Substitutions in a nanobody against MOB-like protein phocein

Target, MOB-like protein phocein: MWRMDKTFHLCICIFRQFCLELNGLAVKLQSECHPDTCTQMTATEQWIFLCAAHKTPKECPAIDYTRHTLDGAACLLNSNKYFPSRVSIKESSVAKLGSVCRRIYRIFSHAYFHHRQIFDEYENETFLCHRFTKFVMKYNLMSKDNLIVPILEEEVQNSVSGESEA

Starting nanobody, numbered sequentially rather than by an antibody scheme: QLQLVETGGGLVKPGGSLRLSCVVSGFNVYESWMAWVRQAPGKELEWVSSITDAELAIYYEDSVKGRFTISTDNAKNTLYLQMSSLKPEDTAVYYCARINDKRGTPKYDHWGQGTQVTVSS

All structures here are computed, not measured, so read every effect on binding as a prediction.

Problem 1. The starting nanobody is the first template. Its CDR2 residue Tyr59 lies along target Ala52, Ala53, His54 and Lys55 and hydrogen-bonds to the Ala52 backbone. Does Tyr59Val do anything to predicted binding at all?

Solution. Yes, it is predicted to weaken binding, and the template stays. The variant cannot be placed reliably on the target. Valine probably lacks both the reach to cover this loop and the hydroxyl to bond with it.

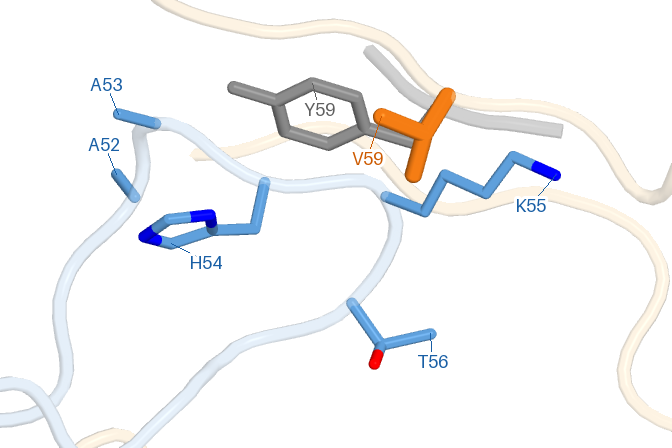
Tyr59Val beside target residues Ala52 to Thr56, with the old side chain gray, the new one orange and the target's residues blue. In every panel, a dashed line is a polar contact in that particular model; the discussion ignores those that don't recur across predictions.

Problem 2. In CDR2, Ala54 rests against target Ala95 and Lys96, and both it and binder Glu55 make backbone hydrogen bonds to that lysine. What do Ala54Asp and Glu55Trp together do to binding?

Solution. They weaken predicted binding greatly, and neither is kept. No dependable bound arrangement emerges. A new charge or a bulky ring may fit poorly against the target helix, but the two effects cannot be separated.

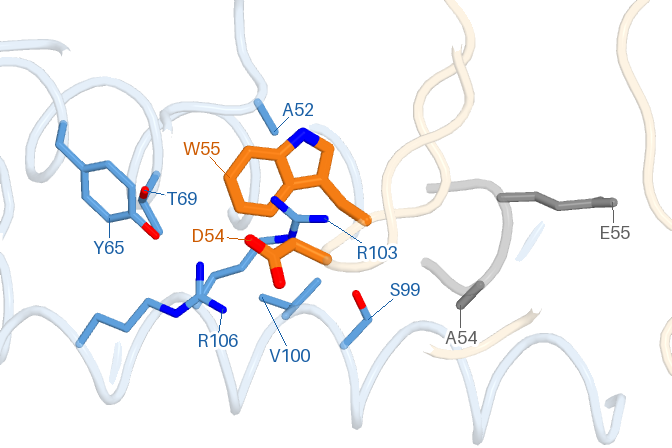
Ala54Asp and Glu55Trp laid onto the template's pose, with target residues including Ser99, Val100 and Arg103.

Problem 3. Lys102 in CDR3 lies against target Trp47 and Phe49, and its backbone bonds to that of target Ile48. Any binding penalty from Lys102Arg?

Solution. None is predicted, and no bonus either, so lysine stays. Arginine still meets both aromatic rings, though the Ile48 bond disappears and binder Tyr59 stops leaning on target Ala52. One long, positive side chain seems to cover these rings about as well as the other.

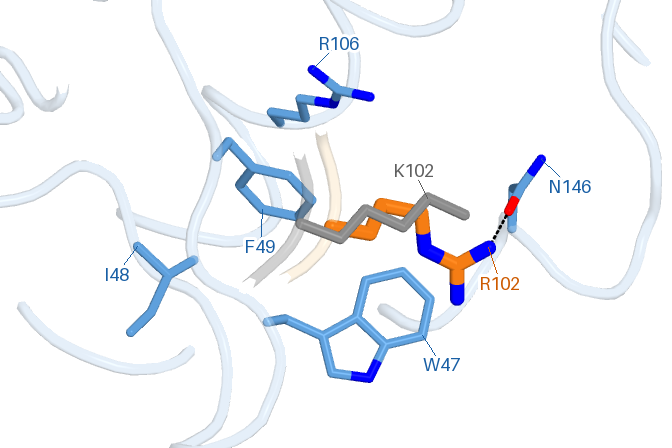
Lys102Arg with target Trp47, Ile48 and Phe49.

Problem 4. In CDR3, Asp101 forms a salt bridge with target Arg106, while binder Arg103 pairs backbones with target Ile48. Do Asp101Trp and Arg103Gln change binding at all?

Solution. Yes, they weaken it in the prediction, and the template is unchanged. The new contacts are too uncertain to describe. Tryptophan cannot form the salt bridge, which is a plausible cause, although the glutamine may contribute.

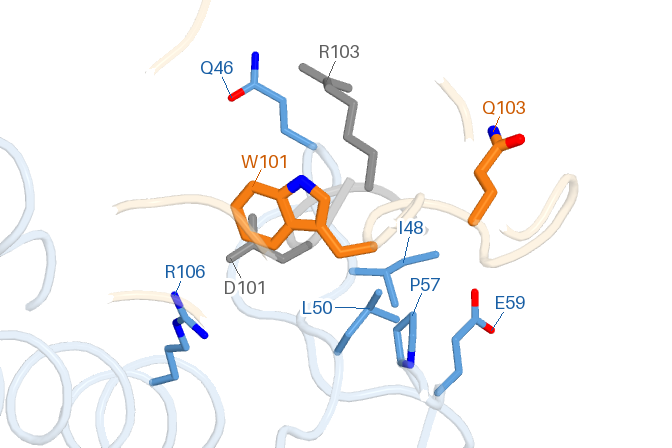
Asp101Trp and Arg103Gln with target Gln46, Ile48, Leu50 and Arg106.

Problem 5. Binder Ala54 touches target Ala95 and Lys96, and binder Lys102 covers target Trp47 and Phe49 while bonding to the Ile48 backbone. What do Ala54Ser and Lys102Gly do to binding?

Solution. They strengthen predicted binding, and both enter the template. Ser54 keeps the backbone bond to Lys96 and adds hydrogen bonds to target Ser99 and the Ala95 backbone. Gly102 gives up the aromatic contacts but retains the Ile48 bond. Binder Asp101 and Pro106 now meet target Leu50, with Asp101 also bonding to its backbone. The gain could come from the small hydroxyl, a resettled CDR3, or both.

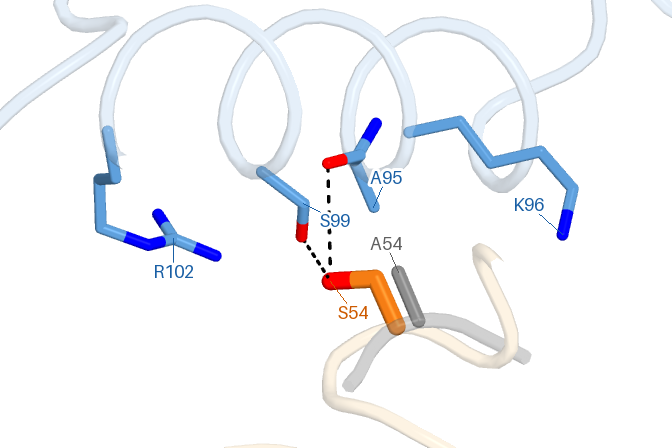
Ala54Ser with target Ala95, Lys96, Ser99 and Arg102.

Problem 6. Asp53 in CDR2 hydrogen-bonds to target Ser99 and forms salt bridges with target Arg102 and Arg103. Any binding penalty from Asp53Glu?

Solution. None; it is a predicted bonus, and Glu53 joins the template. Of those bonds, only the bridge to target Arg103 remains, and binder Trp33 now touches that arginine too. Some packing against target Ala52 and Leu50 is lost. The longer acid may reach its partner more comfortably, but the contacts alone do not explain the gain.

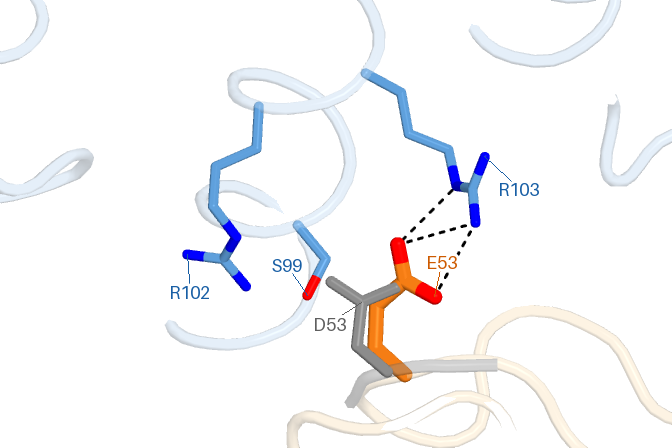
Asp53Glu with target Ser99, Arg102 and Arg103.

Problem 7. Binder Glu55 now only grazes target Lys96. Binder Asp101 bonds to the target's Leu50 backbone and bridges its Arg103 and Arg106. Do Glu55Arg and Asp101Glu do anything to binding?

Solution. Yes, predicted binding falls sharply, and both are discarded. Arg55 makes a backbone bond to Lys96, while Glu101 keeps only the Arg106 bridge. The extra carbon may carry the acid away from its other partners, and a positive charge near Lys96 may also be unwelcome.

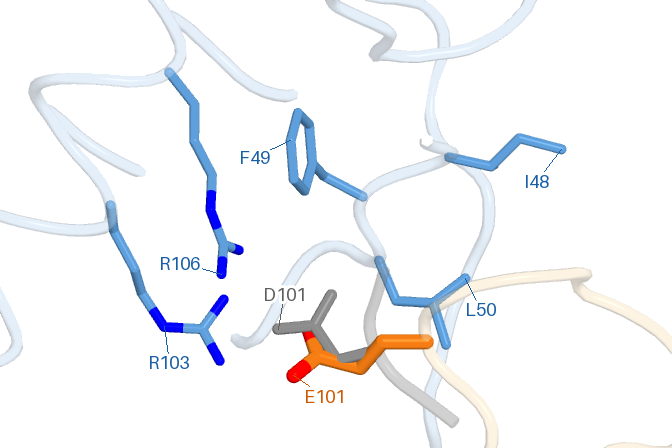
Asp101Glu with target Leu50, Arg103 and Arg106.

Problem 8. Gly102 in CDR3 holds target Ile48 through a hydrogen bond between backbones. What does Gly102Lys do to binding?

Solution. It weakens modelled binding greatly, so the template keeps glycine. The lysine only brushes target Trp47 and Ile48, and the backbone bond is gone. Binder Glu55 gains a bond to target Lys96, and binder Asp101 now holds target Leu50 through its own backbone. Lysine fits the aromatic patch in the starting design, so its fit apparently depends on the rest of the binder.

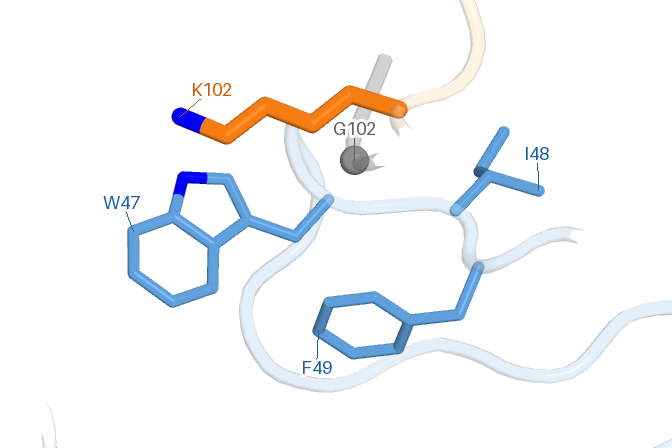
Gly102Lys with target Trp47, Ile48 and Phe49.

Problem 9. Binder Glu55 has only faint contact with target Lys96, as binder Arg103 does with target Gln46 and Ile48. Any binding penalty from Glu55Asp with Arg103Tyr?

Solution. Yes, a predicted penalty, and the template stands. Asp55 makes a backbone bond to Lys96, and Tyr103 stays at the fringe of the same two residues as the arginine. The ring seems to find nothing new to cover, but these contacts leave the loss unexplained.

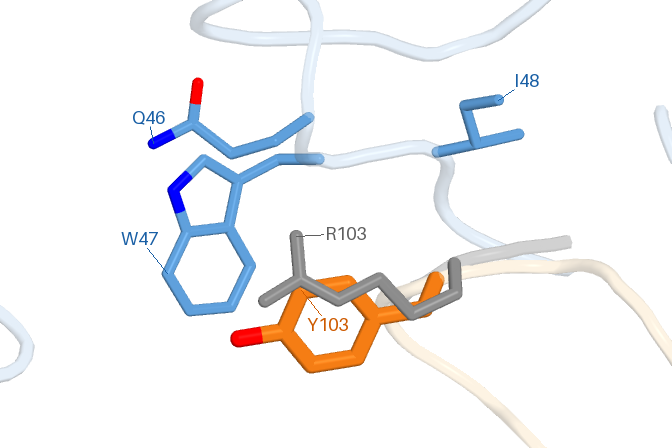
Binder Arg103Tyr with target Gln46, Trp47 and Ile48.

Problem 10. In CDR3, Gly102 bonds to the backbone of target Ile48, and Lys107 just reaches target Pro57. Do Gly102Lys and Lys107Pro together affect binding at all?

Solution. Yes, they are predicted to strengthen it, and both enter the template. Pro107 sits against Pro57, and Lys102 covers target Trp47 and Phe49 while keeping the Ile48 bond. Binder Arg103 also engages target Trp47 and the Ile48 backbone. Target Leu50 loses contact with binder Trp33 and now bonds to the backbone of binder Asp101. Only the proline distinguishes this trial from trial 8, so it makes the difference when lysine is present, perhaps by stiffening CDR3 in a suitable shape.

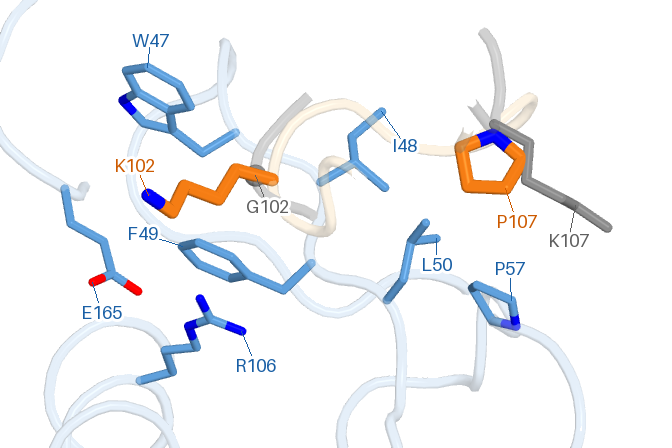
Gly102Lys and Lys107Pro with target Trp47, Ile48, Phe49 and Pro57.

Problem 11. Binder Tyr59 still bonds to the backbone of target Ala52 and rests on target His54 and Lys55. What does Tyr59Gln do to binding?

Solution. It severely weakens predicted binding, and tyrosine stays. The modelling finds no trustworthy position for this variant. Glutamine can donate a hydrogen bond and valine is hydrophobic, yet neither replaces tyrosine, which suggests that this loop prefers a broad ring tipped with a hydroxyl.

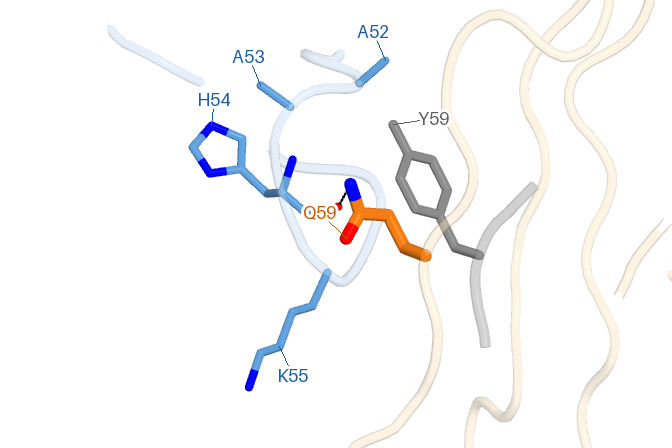
Tyr59Gln with target Ala52, Ala53, His54 and Lys55.

Problem 12. Binder Glu55 makes a backbone bond to target Lys96, and Asn100 in CDR3 skims target Leu50. Any binding penalty from Glu55Asp with Asn100Tyr?

Solution. Yes, a large one is predicted, and neither is carried forward. Asp55 loses the Lys96 bond. Tyr100 reaches target Trp47, and binder Trp33 and Asp101 gain packing nearby. However, binder Asp101 and Lys102 lose their backbone bonds to target Leu50 and Ile48, and Lys102 leaves target Phe49. The new ring may pull CDR3 out of register, though the aspartate could share the blame.

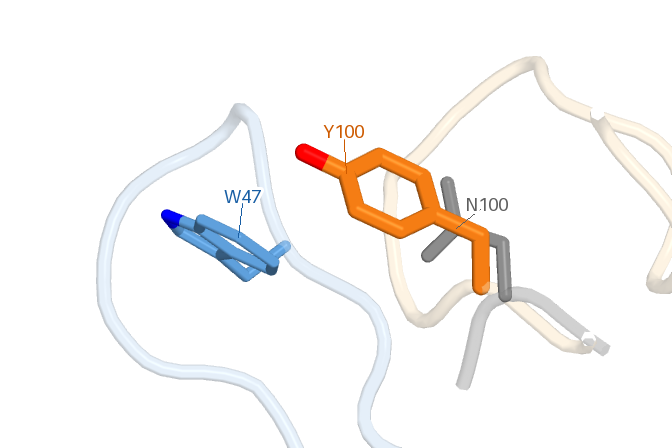
Asn100Tyr with target Trp47.

Problem 13. Binder Glu53 lies against target Ser99 and bridges target Arg103. Thr105 in CDR3 nestles against target Glu59, hydrogen-bonding through both backbone and side chain. Do Glu53Ala and Thr105Arg do anything to binding?

Solution. Yes, computed binding is much weaker, and the template remains. Ala53 hardly reaches Ser99 and Arg105 only grazes Glu59, although binder Trp33 regains target Leu50. Losing the salt bridge, the hydrogen bonds or both is the likely cause. An arginine placed near a glutamate does not necessarily pair with it.

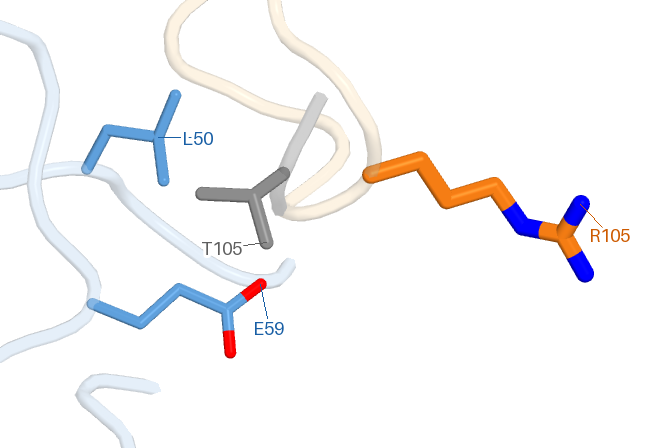
Thr105Arg with target Leu50 and Glu59.

Problem 14. Binder Ser54 hydrogen-bonds with target Ala95, Lys96 and Ser99, while binder Tyr59 engages target Ala52, His54 and Lys55. What do Ser54Tyr and Tyr59Asp do to binding?

Solution. They are expected to weaken it greatly, and both are dropped. The modelled complex is too doubtful to supply contacts. Removing Tyr59 is already costly in trials 1 and 11, so the share due to Tyr54 is unknown, though its ring may crowd the target helix.

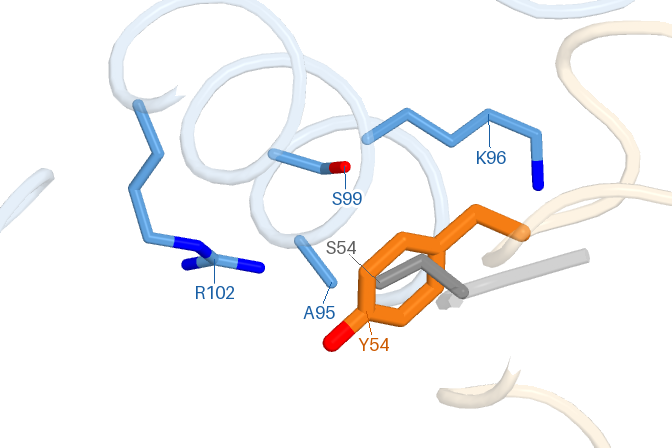
Ser54Tyr with target Ala95, Lys96, Ser99 and Arg102.

Problem 15. Binder Glu53 touches target Ser99 and pairs its charge with target Arg103. Any binding penalty from Glu53Tyr?

Solution. Yes, a heavy predicted penalty, so glutamate stays. The variant has no convincing placement on the target. Aspartate and glutamate both form salt bridges here, whereas tyrosine and the alanine of trial 13 cannot, so this arginine-bearing helix probably favors a negative charge.

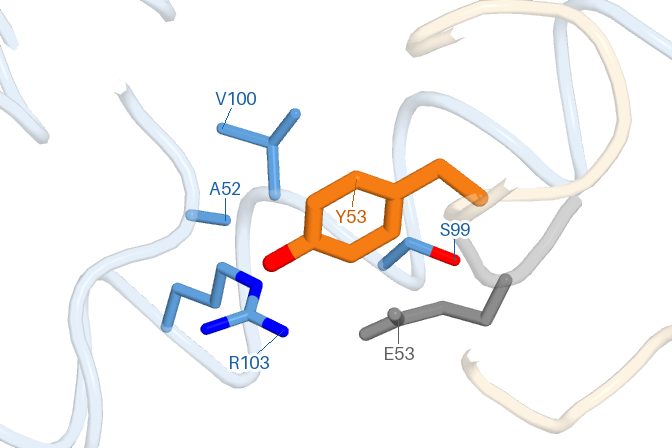
Glu53Tyr laid onto the template's pose, with target Ala52, Ser99, Val100 and Arg103.

The best design overall comes from trial 10 and is predicted to bind far better than the start, with a confidently modelled interface. It carries Asp53Glu, Ala54Ser and Lys107Pro, while position 102 is back to its original lysine.

Final nanobody: QLQLVETGGGLVKPGGSLRLSCVVSGFNVYESWMAWVRQAPGKELEWVSSITESELAIYYEDSVKGRFTISTDNAKNTLYLQMSSLKPEDTAVYYCARINDKRGTPPYDHWGQGTQVTVSS

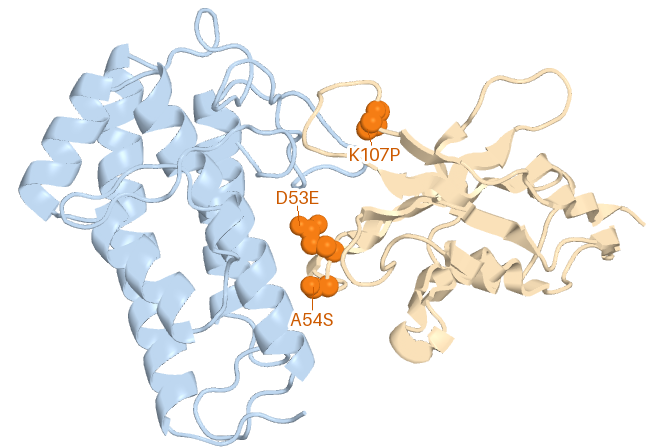
The whole final complex, with the target pale blue, the binder pale orange and the side chains that differ from the start as orange spheres.

The predictions favor a binder that grips both the target's helical face around Ala95 to Arg106 and its loop from Gln46 to Glu59. Against the helix, they favor acids of suitable length: binder Glu53 for target Arg103, and binder Asp101 for target Arg103 and Arg106. A small hydrogen-bonding residue such as serine appears to suit binder position 54, while binder Leu56, never varied, supplies hydrophobic contact with target Leu76 and Val100.

Along the loop, they favor binder Tyr59 and a CDR3 whose backbone pairs with target Ile48 and Leu50. Binder Pro107 rests on target Pro57 and seems to help binder Lys102 cover target Trp47 and Phe49, while binder Thr105 offers a hydroxyl to target Glu59. The binder's Trp33, Trp47, Ser50, Asp62 and Ile99 also meet this loop, though no trial tests them.

The predictions argue against replacing binder Tyr59, removing the acid at 53, or using Lys102 without Pro107 once Glu53 and Ser54 are present. Less certainly, because the evidence comes from paired substitutions, they discourage changing binder Glu55, Asp101, Arg103 or Thr105, or placing a large ring at 54 or 100.